# Reading the interface of a minibinder for a bacterial DUF192 protein

The target is a bacterial protein containing a DUF192 domain.

Target sequence: MKLNILIINMLTMALLANPSFARSVKFPQSPGLVQVTVEVADTPSKTQMGLMFRGALPEGTGMWFIFPQDEALYFWMKNMAIPLDIIFIDKEFIIRKIWSGVPPCRGEPCPRYGSGTAVRYALEVPAGYCLRHGIMEKTRVEYKK

The site centres on a strand running from Asp70 to Trp76, flanked by loops and a helix carrying Thr47. A 74-residue minibinder pairs one of its own strands with this strand and rests helices alongside.

Starting binder: MDFFEFLRELLTPEEWEAVLDQIDEIVAKAESNEEIAEKAQQLIAREAGIDADDFEVTARRYGNKYGLSVRRLN

This is the structural model for those sequences.
Amino acid sequence: MKLNILIINMLTMALLANPSFARSVKFPQSPGLVQVTVEVADTPSKTQMGLMFRGALPEGTGMWFIFPQDEALYFWMKNMAIPLDIIFIDKEFIIRKIWSGVPPCRGEPCPRYGSGTAVRYALEVPAGYCLRHGIMEKTRVEYKK
Amino acid sequence: MDFFEFLRELLTPEEWEAVLDQIDEIVAKAESNEEIAEKAQQLIAREAGIDADDFEVTARRYGNKYGLSVRRLN
Repeated sequence: MKLNILIINMLTMALLANPSFARSVKFPQSPGLVQVTVEVADTPSKTQMGLMFRGALPEGTGMWFIFPQDEALYFWMKNMAIPLDIIFIDKEFIIRKIWSGVPPCRGEPCPRYGSGTAVRYALEVPAGYCLRHGIMEKTRVEYKK
Repeated sequence: MDFFEFLRELLTPEEWEAVLDQIDEIVAKAESNEEIAEKAQQLIAREAGIDADDFEVTARRYGNKYGLSVRRLN
């Protein structure tokens, strides 16, 4: 019994000691302390690969895409092994579109998931993350480099 | 200019979804961003009944993603 309490306390301390070097996206208008630790796709090759062929994406992690200009973006789930939420964010860091629980494409033609307006960024997180954390369209995000 | 606003001014929702379906085929088969942009521009001009010289489409492909933008000319 006492050992289990010590393990919980050590795990709680480790969780509070978030590394200051990790890149993150915060959702300051959502309930609670909500942030995502991200891999960054900021080159054509990283953006092309994205999360293709990944067998898992841990809760609280994701991929932040930085595009070179404002554009209407369209994503497919080809070569994806896991379902995702796809979040489109404009140059003012406002969430413009959330596609919730998007499944991997099981056969072509793959459905298209569009931004609905010109955007600069995208964020991919585990499916259902936005619903679980009250993350909504027209709210602000903060990206910490 | 916002690509969605541009299409909305010219096409019904059914028409622009059909245009986007054809653009998906263009993106899948094209060898370059320039080919995507040129073919998309000609397609939109035909479907909307406007002169292809009145606007310019820019396209970028990123594997299983693509981006489109437009600016008006003239």

All structures and changes in binding here are computed, not measured. Each design mutates the parent, meaning the best binder so far.

## 1. Y62I

Problem: The binder's Tyr62 lies against target Thr47 and Phe67. What does isoleucine do there?

Solution: The modelled interaction gets much weaker, with no reliable placement of the binder. A short, branched side chain probably cannot cover the surface that the ring does.

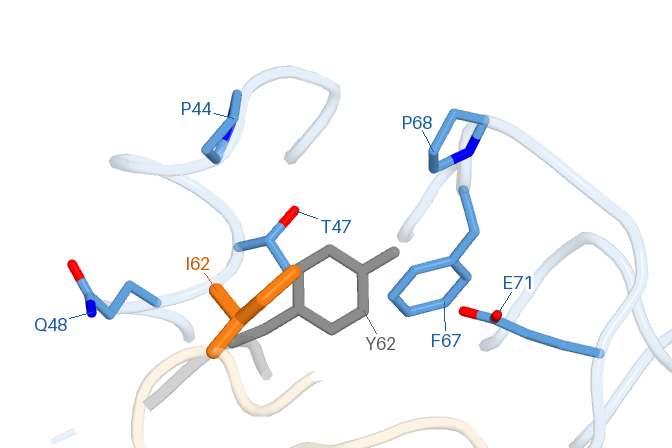
Y62I near target Thr47 and Phe67, with the old side chain gray, the new one orange and target residues blue. Throughout, dashed lines are the polar contacts of just the one model drawn; only those that persist from model to model count as bonds in the text.

## 2. L20Y

Problem: On the binder's second helix, Leu20 touches target Tyr74 and Arg112, and its backbone hydrogen-bonds to that arginine. How does tyrosine fare?

Solution: Predicted binding weakens sharply, and the pose becomes uncertain. The rigid ring may be too bulky for this space.

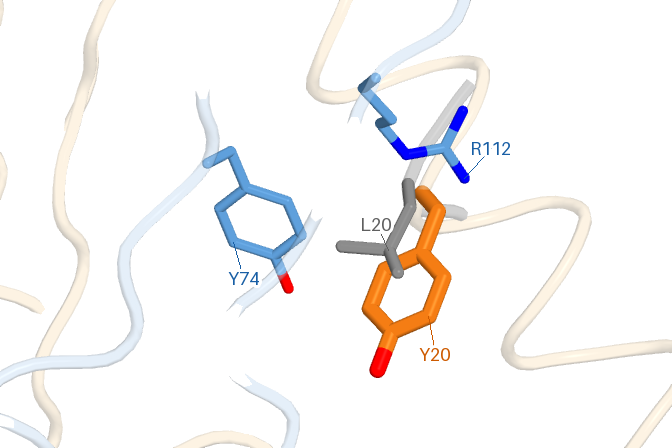
L20Y beside target Tyr74 and Arg112.

## 3. K65R

Problem: Lys65, on the binder's pairing strand, touches target Phe65 and Phe75 and hydrogen-bonds to the Thr47 backbone. What changes with arginine?

Solution: The modelled interaction gets stronger, making this the new parent. Arg65 keeps those contacts and adds a salt bridge to target Glu124, probably thanks to its longer reach. Contacts also rearrange near the binder's N-terminus.

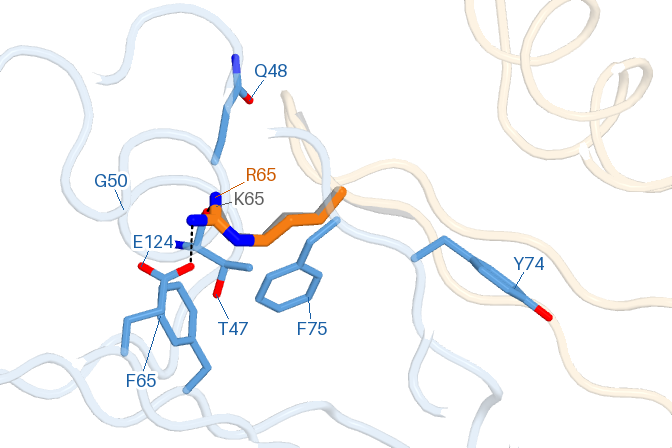
K65R among target Thr47, Phe65, Phe75 and Glu124.

## 4. V27Y

Problem: Val27, on the binder's second helix, rests on target Trp76. What happens with tyrosine?

Solution: The modelled interaction is far weaker, and no dependable pose emerges. Aromatic rings can stack, but this spot may only have room for something compact.

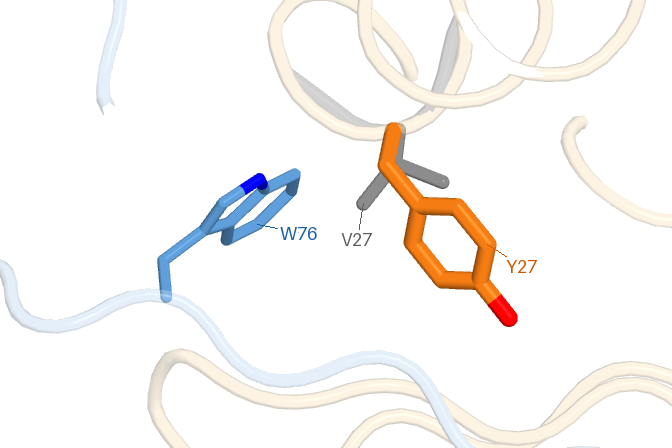
V27Y beside target Trp76, with the variant laid onto the earlier design's pose.

## 5. L68F

Problem: The binder's Leu68 pairs its backbone with target Ala72 and leans on Tyr74. What does phenylalanine do?

Solution: Predicted binding drops steeply, leaving the binder's position unresolved. A ring here might crowd the paired strands.

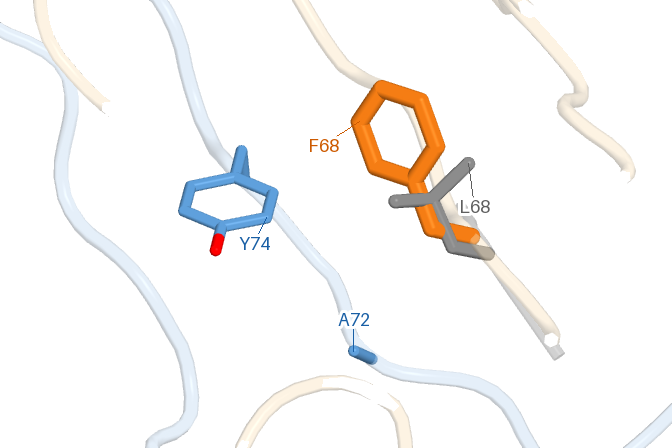
L68F near target Ala72 and Tyr74.

## 6. F4E

Problem: In the parent, Phe4 on the first helix touches target Ala72. How does glutamate compare?

Solution: The modelled interaction strengthens, and F4E joins K65R in the parent. Glu4 hydrogen-bonds to target Tyr74 and sits against it and Gly116, while the binder's Asp2 regains hydrogen bonds to target Thr117 and Ala118. This edge of the site seems to suit polar partners.

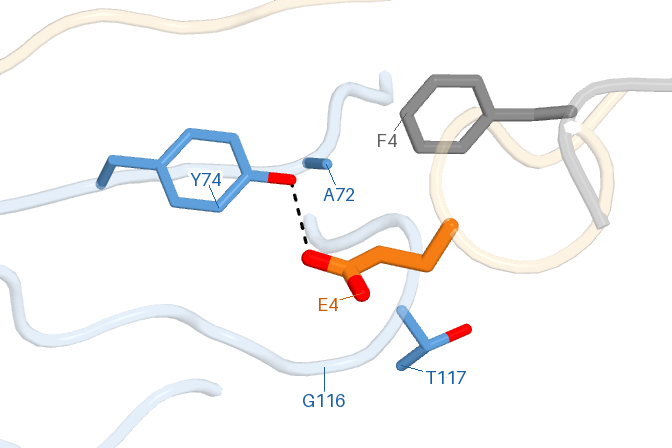
F4E near target Ala72, Tyr74 and Gly116, with the old binder laid onto the new pose.

## 7. D24I

Problem: Asp24, on the binder's second helix, touches target Trp76 and forms a salt bridge with Arg112. What follows from isoleucine?

Solution: The result is a much weaker modelled interaction. Ile24 still touches both residues but cannot pair with the charge, the likely cause. The binder's Val27 also loses contact with target Trp76.

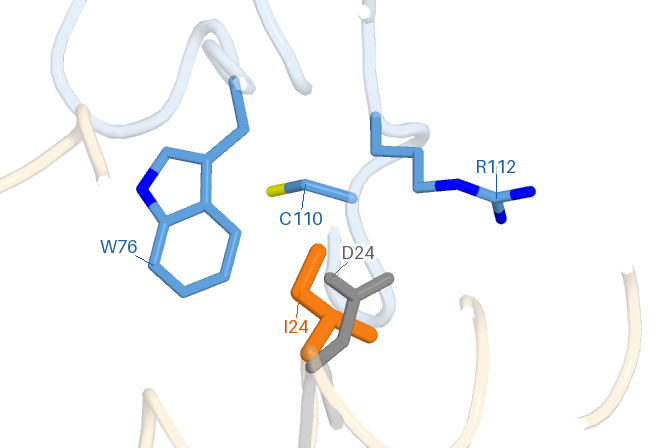
D24I beside target Trp76 and Arg112.

## 8. G67T

Problem: Gly67, on the binder's pairing strand, only grazes target Glu71, Ala72 and Leu73. What does threonine bring?

Solution: The modelled interaction gets weaker. Thr67 touches target Phe67 and hydrogen-bonds to Glu71, but the binder's Tyr62 loses its own bond to Glu71, and both it and Arg60 leave target Pro68. The added side chain apparently displaces its neighbours.

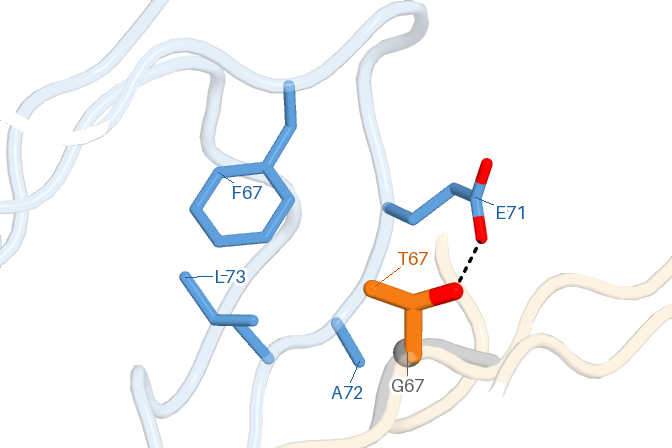
G67T near target Phe67, Glu71 and Ala72.

## 9. L68V

Problem: The binder's Leu68 still meets target Ala72 and Tyr74. How does valine fare?

Solution: Predicted binding is about the same, so the parent stays. Val68 keeps the backbone bond to Ala72 but no longer reaches Tyr74, suggesting that this side-chain contact is dispensable.

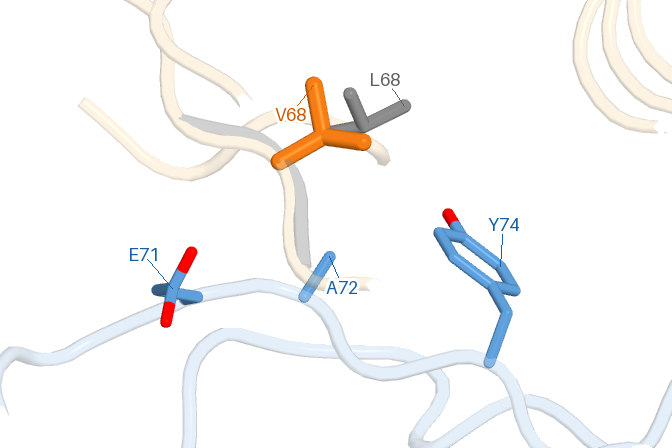
L68V near target Ala72 and Tyr74.

## 10. D2L

Problem: Near the binder's N-terminus, Asp2 hydrogen-bonds to target Thr117 and the Ala118 backbone. What happens with leucine?

Solution: The modelled interaction weakens. Leu2 touches Ala118, but the hydrogen bonds vanish, and a nonpolar contact seems a poor substitute.

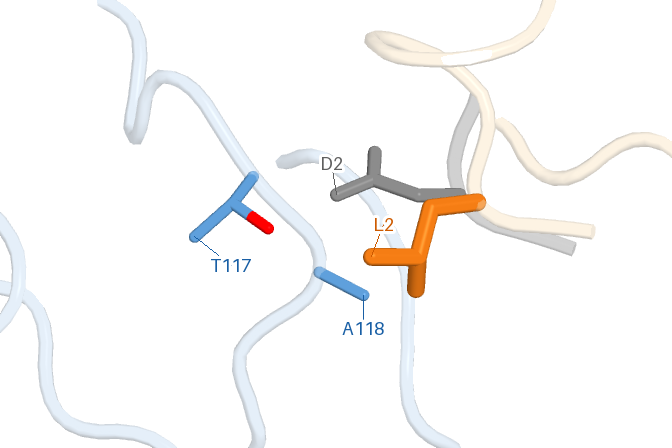
D2L beside target Thr117 and Ala118.

## 11. Y62K

Problem: The binder's Tyr62 now covers target Thr47, Phe67 and Pro68 and hydrogen-bonds to Glu71. What does lysine do?

Solution: Predicted binding is far weaker. Lys62 touches only Thr47, and although the binder's Arg60 gains a salt bridge to target Glu71, that does not compensate. As with isoleucine, the missing ring is the likely problem.

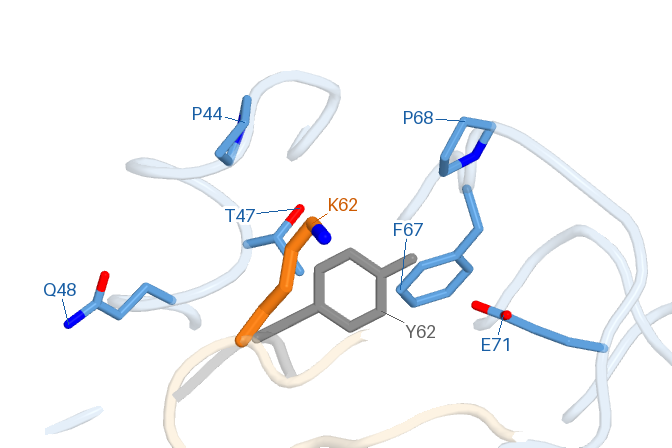
Y62K among target Thr47, Phe67, Pro68 and Glu71.

## 12. V27Y+R65K+G67M+L68W

Problem: In the binder, Val27 touches target Trp76, Arg65 bridges to Glu124, Gly67 skims the target strand, and Leu68 meets Ala72 and Tyr74. What if all four change?

Solution: The modelled interaction gets much weaker, without a trustworthy pose. No single mutation can be blamed, though V27Y was damaging alone, R65K undoes an earlier gain, and the others add bulk where it previously hurt.

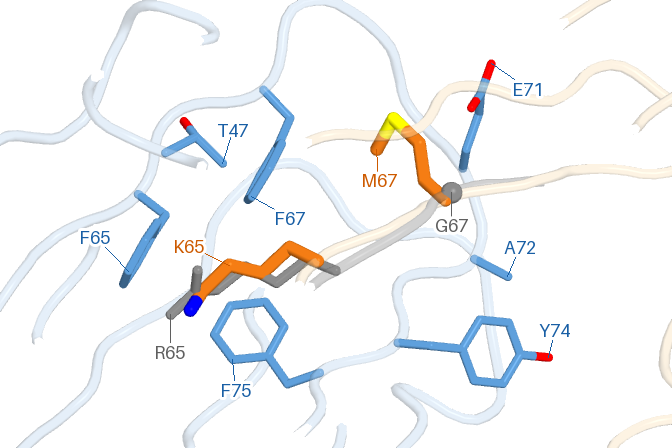
R65K and G67M near target Thr47, Phe65, Glu71 and Phe75.

## 13. W16K+A28R+A52P+Y62W

Problem: The binder's Trp16, Ala28 and Ala52 make no lasting target contact, while Tyr62 meets target Thr47, Phe67, Pro68 and Glu71. How does this combination fare?

Solution: A stronger modelled interaction carries all four mutations into the parent. Trp62 gives up the Glu71 hydrogen bond but spreads across target Pro44, Thr47, Gln48, Phe67 and Pro68. Arg28 reaches target Trp76 and Pro109, while Lys16 and Pro52 stay off the interface. Broader packing is a plausible explanation, but no mutation is tested alone.

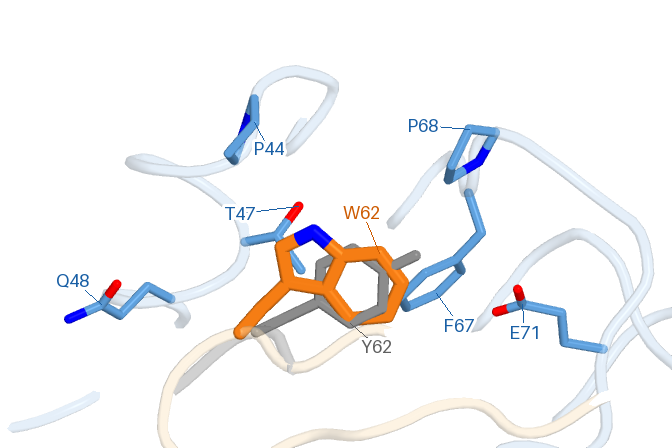
Y62W among target Pro44, Thr47, Gln48, Phe67 and Pro68.

## 14. N64H

Problem: In the loop before the binder's pairing strand, Asn64 touches target Trp76 and Lys78 and hydrogen-bonds to their backbones. What changes with histidine?

Solution: The modelled interaction holds steady, and the parent is retained. His64 keeps the backbone pairing with Trp76 and exchanges the bond to Lys78 for one to target Asn79, apparently an even trade.

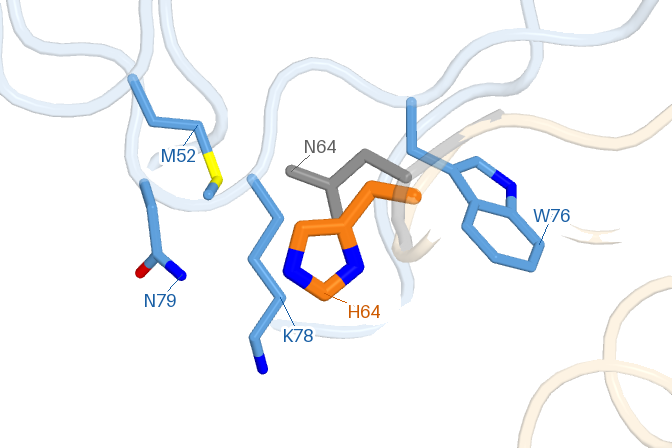
N64H near target Trp76, Lys78 and Asn79.

## 15. F3L

Problem: Phe3, on the binder's first helix, rests on target Ala72. How does leucine compare?

Solution: Predicted binding is essentially unchanged, so Phe3 stays. Leu3 only brushes target Ala72 and Tyr74, which suggests the ring's contact contributes little.

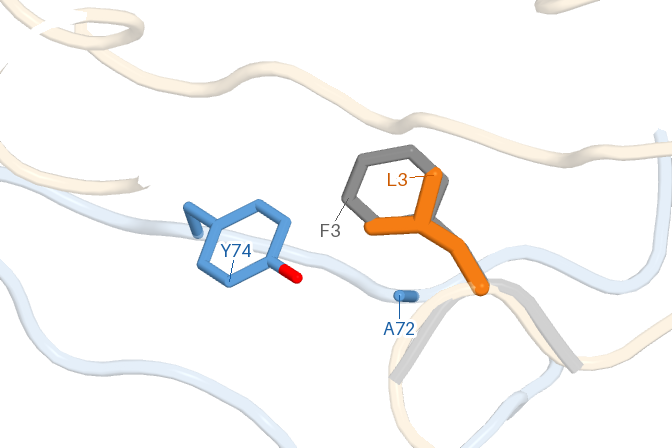
F3L near target Ala72 and Tyr74.

## 16. L11F+R28E+L68M+S69R

Problem: The binder's Leu11 is off the interface, Arg28 touches target Trp76 and Pro109, Leu68 meets Ala72 and Tyr74, and Ser69 grazes Asp70 and Glu71. What do these four mutations do together?

Solution: The modelled interaction stays about level, and none is kept. Phe11 makes no steady contact, and Met68 preserves leucine's contacts. Glu28 forms a salt bridge with target Lys78 but sits near the like-charged Glu108. Arg69 engages target Gln69 and Glu71, while the binder's Arg60 loses contacts with both. Gains and losses may cancel.

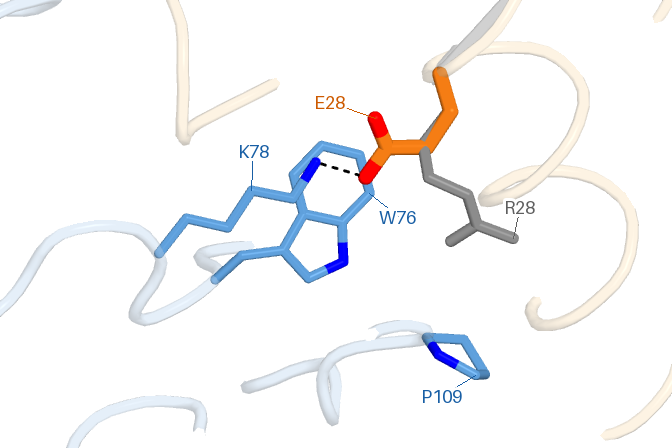
R28E near target Trp76, Lys78 and Pro109.

## The resulting binder

The best binder overall is design 13, carrying F4E+W16K+A28R+A52P+Y62W+K65R. Its predicted binding is much stronger than the starting binder's, and its interface is modelled with confidence.

Final binder: MDFEEFLRELLTPEEKEAVLDQIDEIVRKAESNEEIAEKAQQLIAREAGIDPDDFEVTARRWGNRYGLSVRRLN

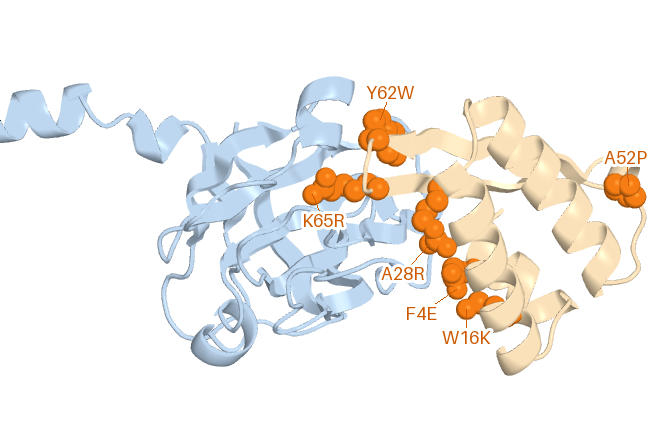
The final complex, with the target pale blue, the binder pale orange and side chains that differ from the start as orange spheres.

## What this target wants

The predictions favor a binder whose residues 64, 66 and 68 pair through the backbone with target Trp76, Tyr74 and Ala72. Around that core, they favor a large aromatic at binder position 62, over target Thr47 and Phe67, and arginine at 65, reaching target Glu124. Acidic side chains suit position 24, facing target Arg112 together with the binder's Glu17 and Asp21, and positions 2 and 4, which hydrogen-bond around target Thr117 and Tyr74.

The models leave some freedom at binder positions 3 and 64, and at 68 if it stays non-aromatic. They argue against rings at 20, 27 and 68, replacing Gly67 with something larger, losing the ring at 62, and trading Asp2 or Asp24 for a hydrophobic residue.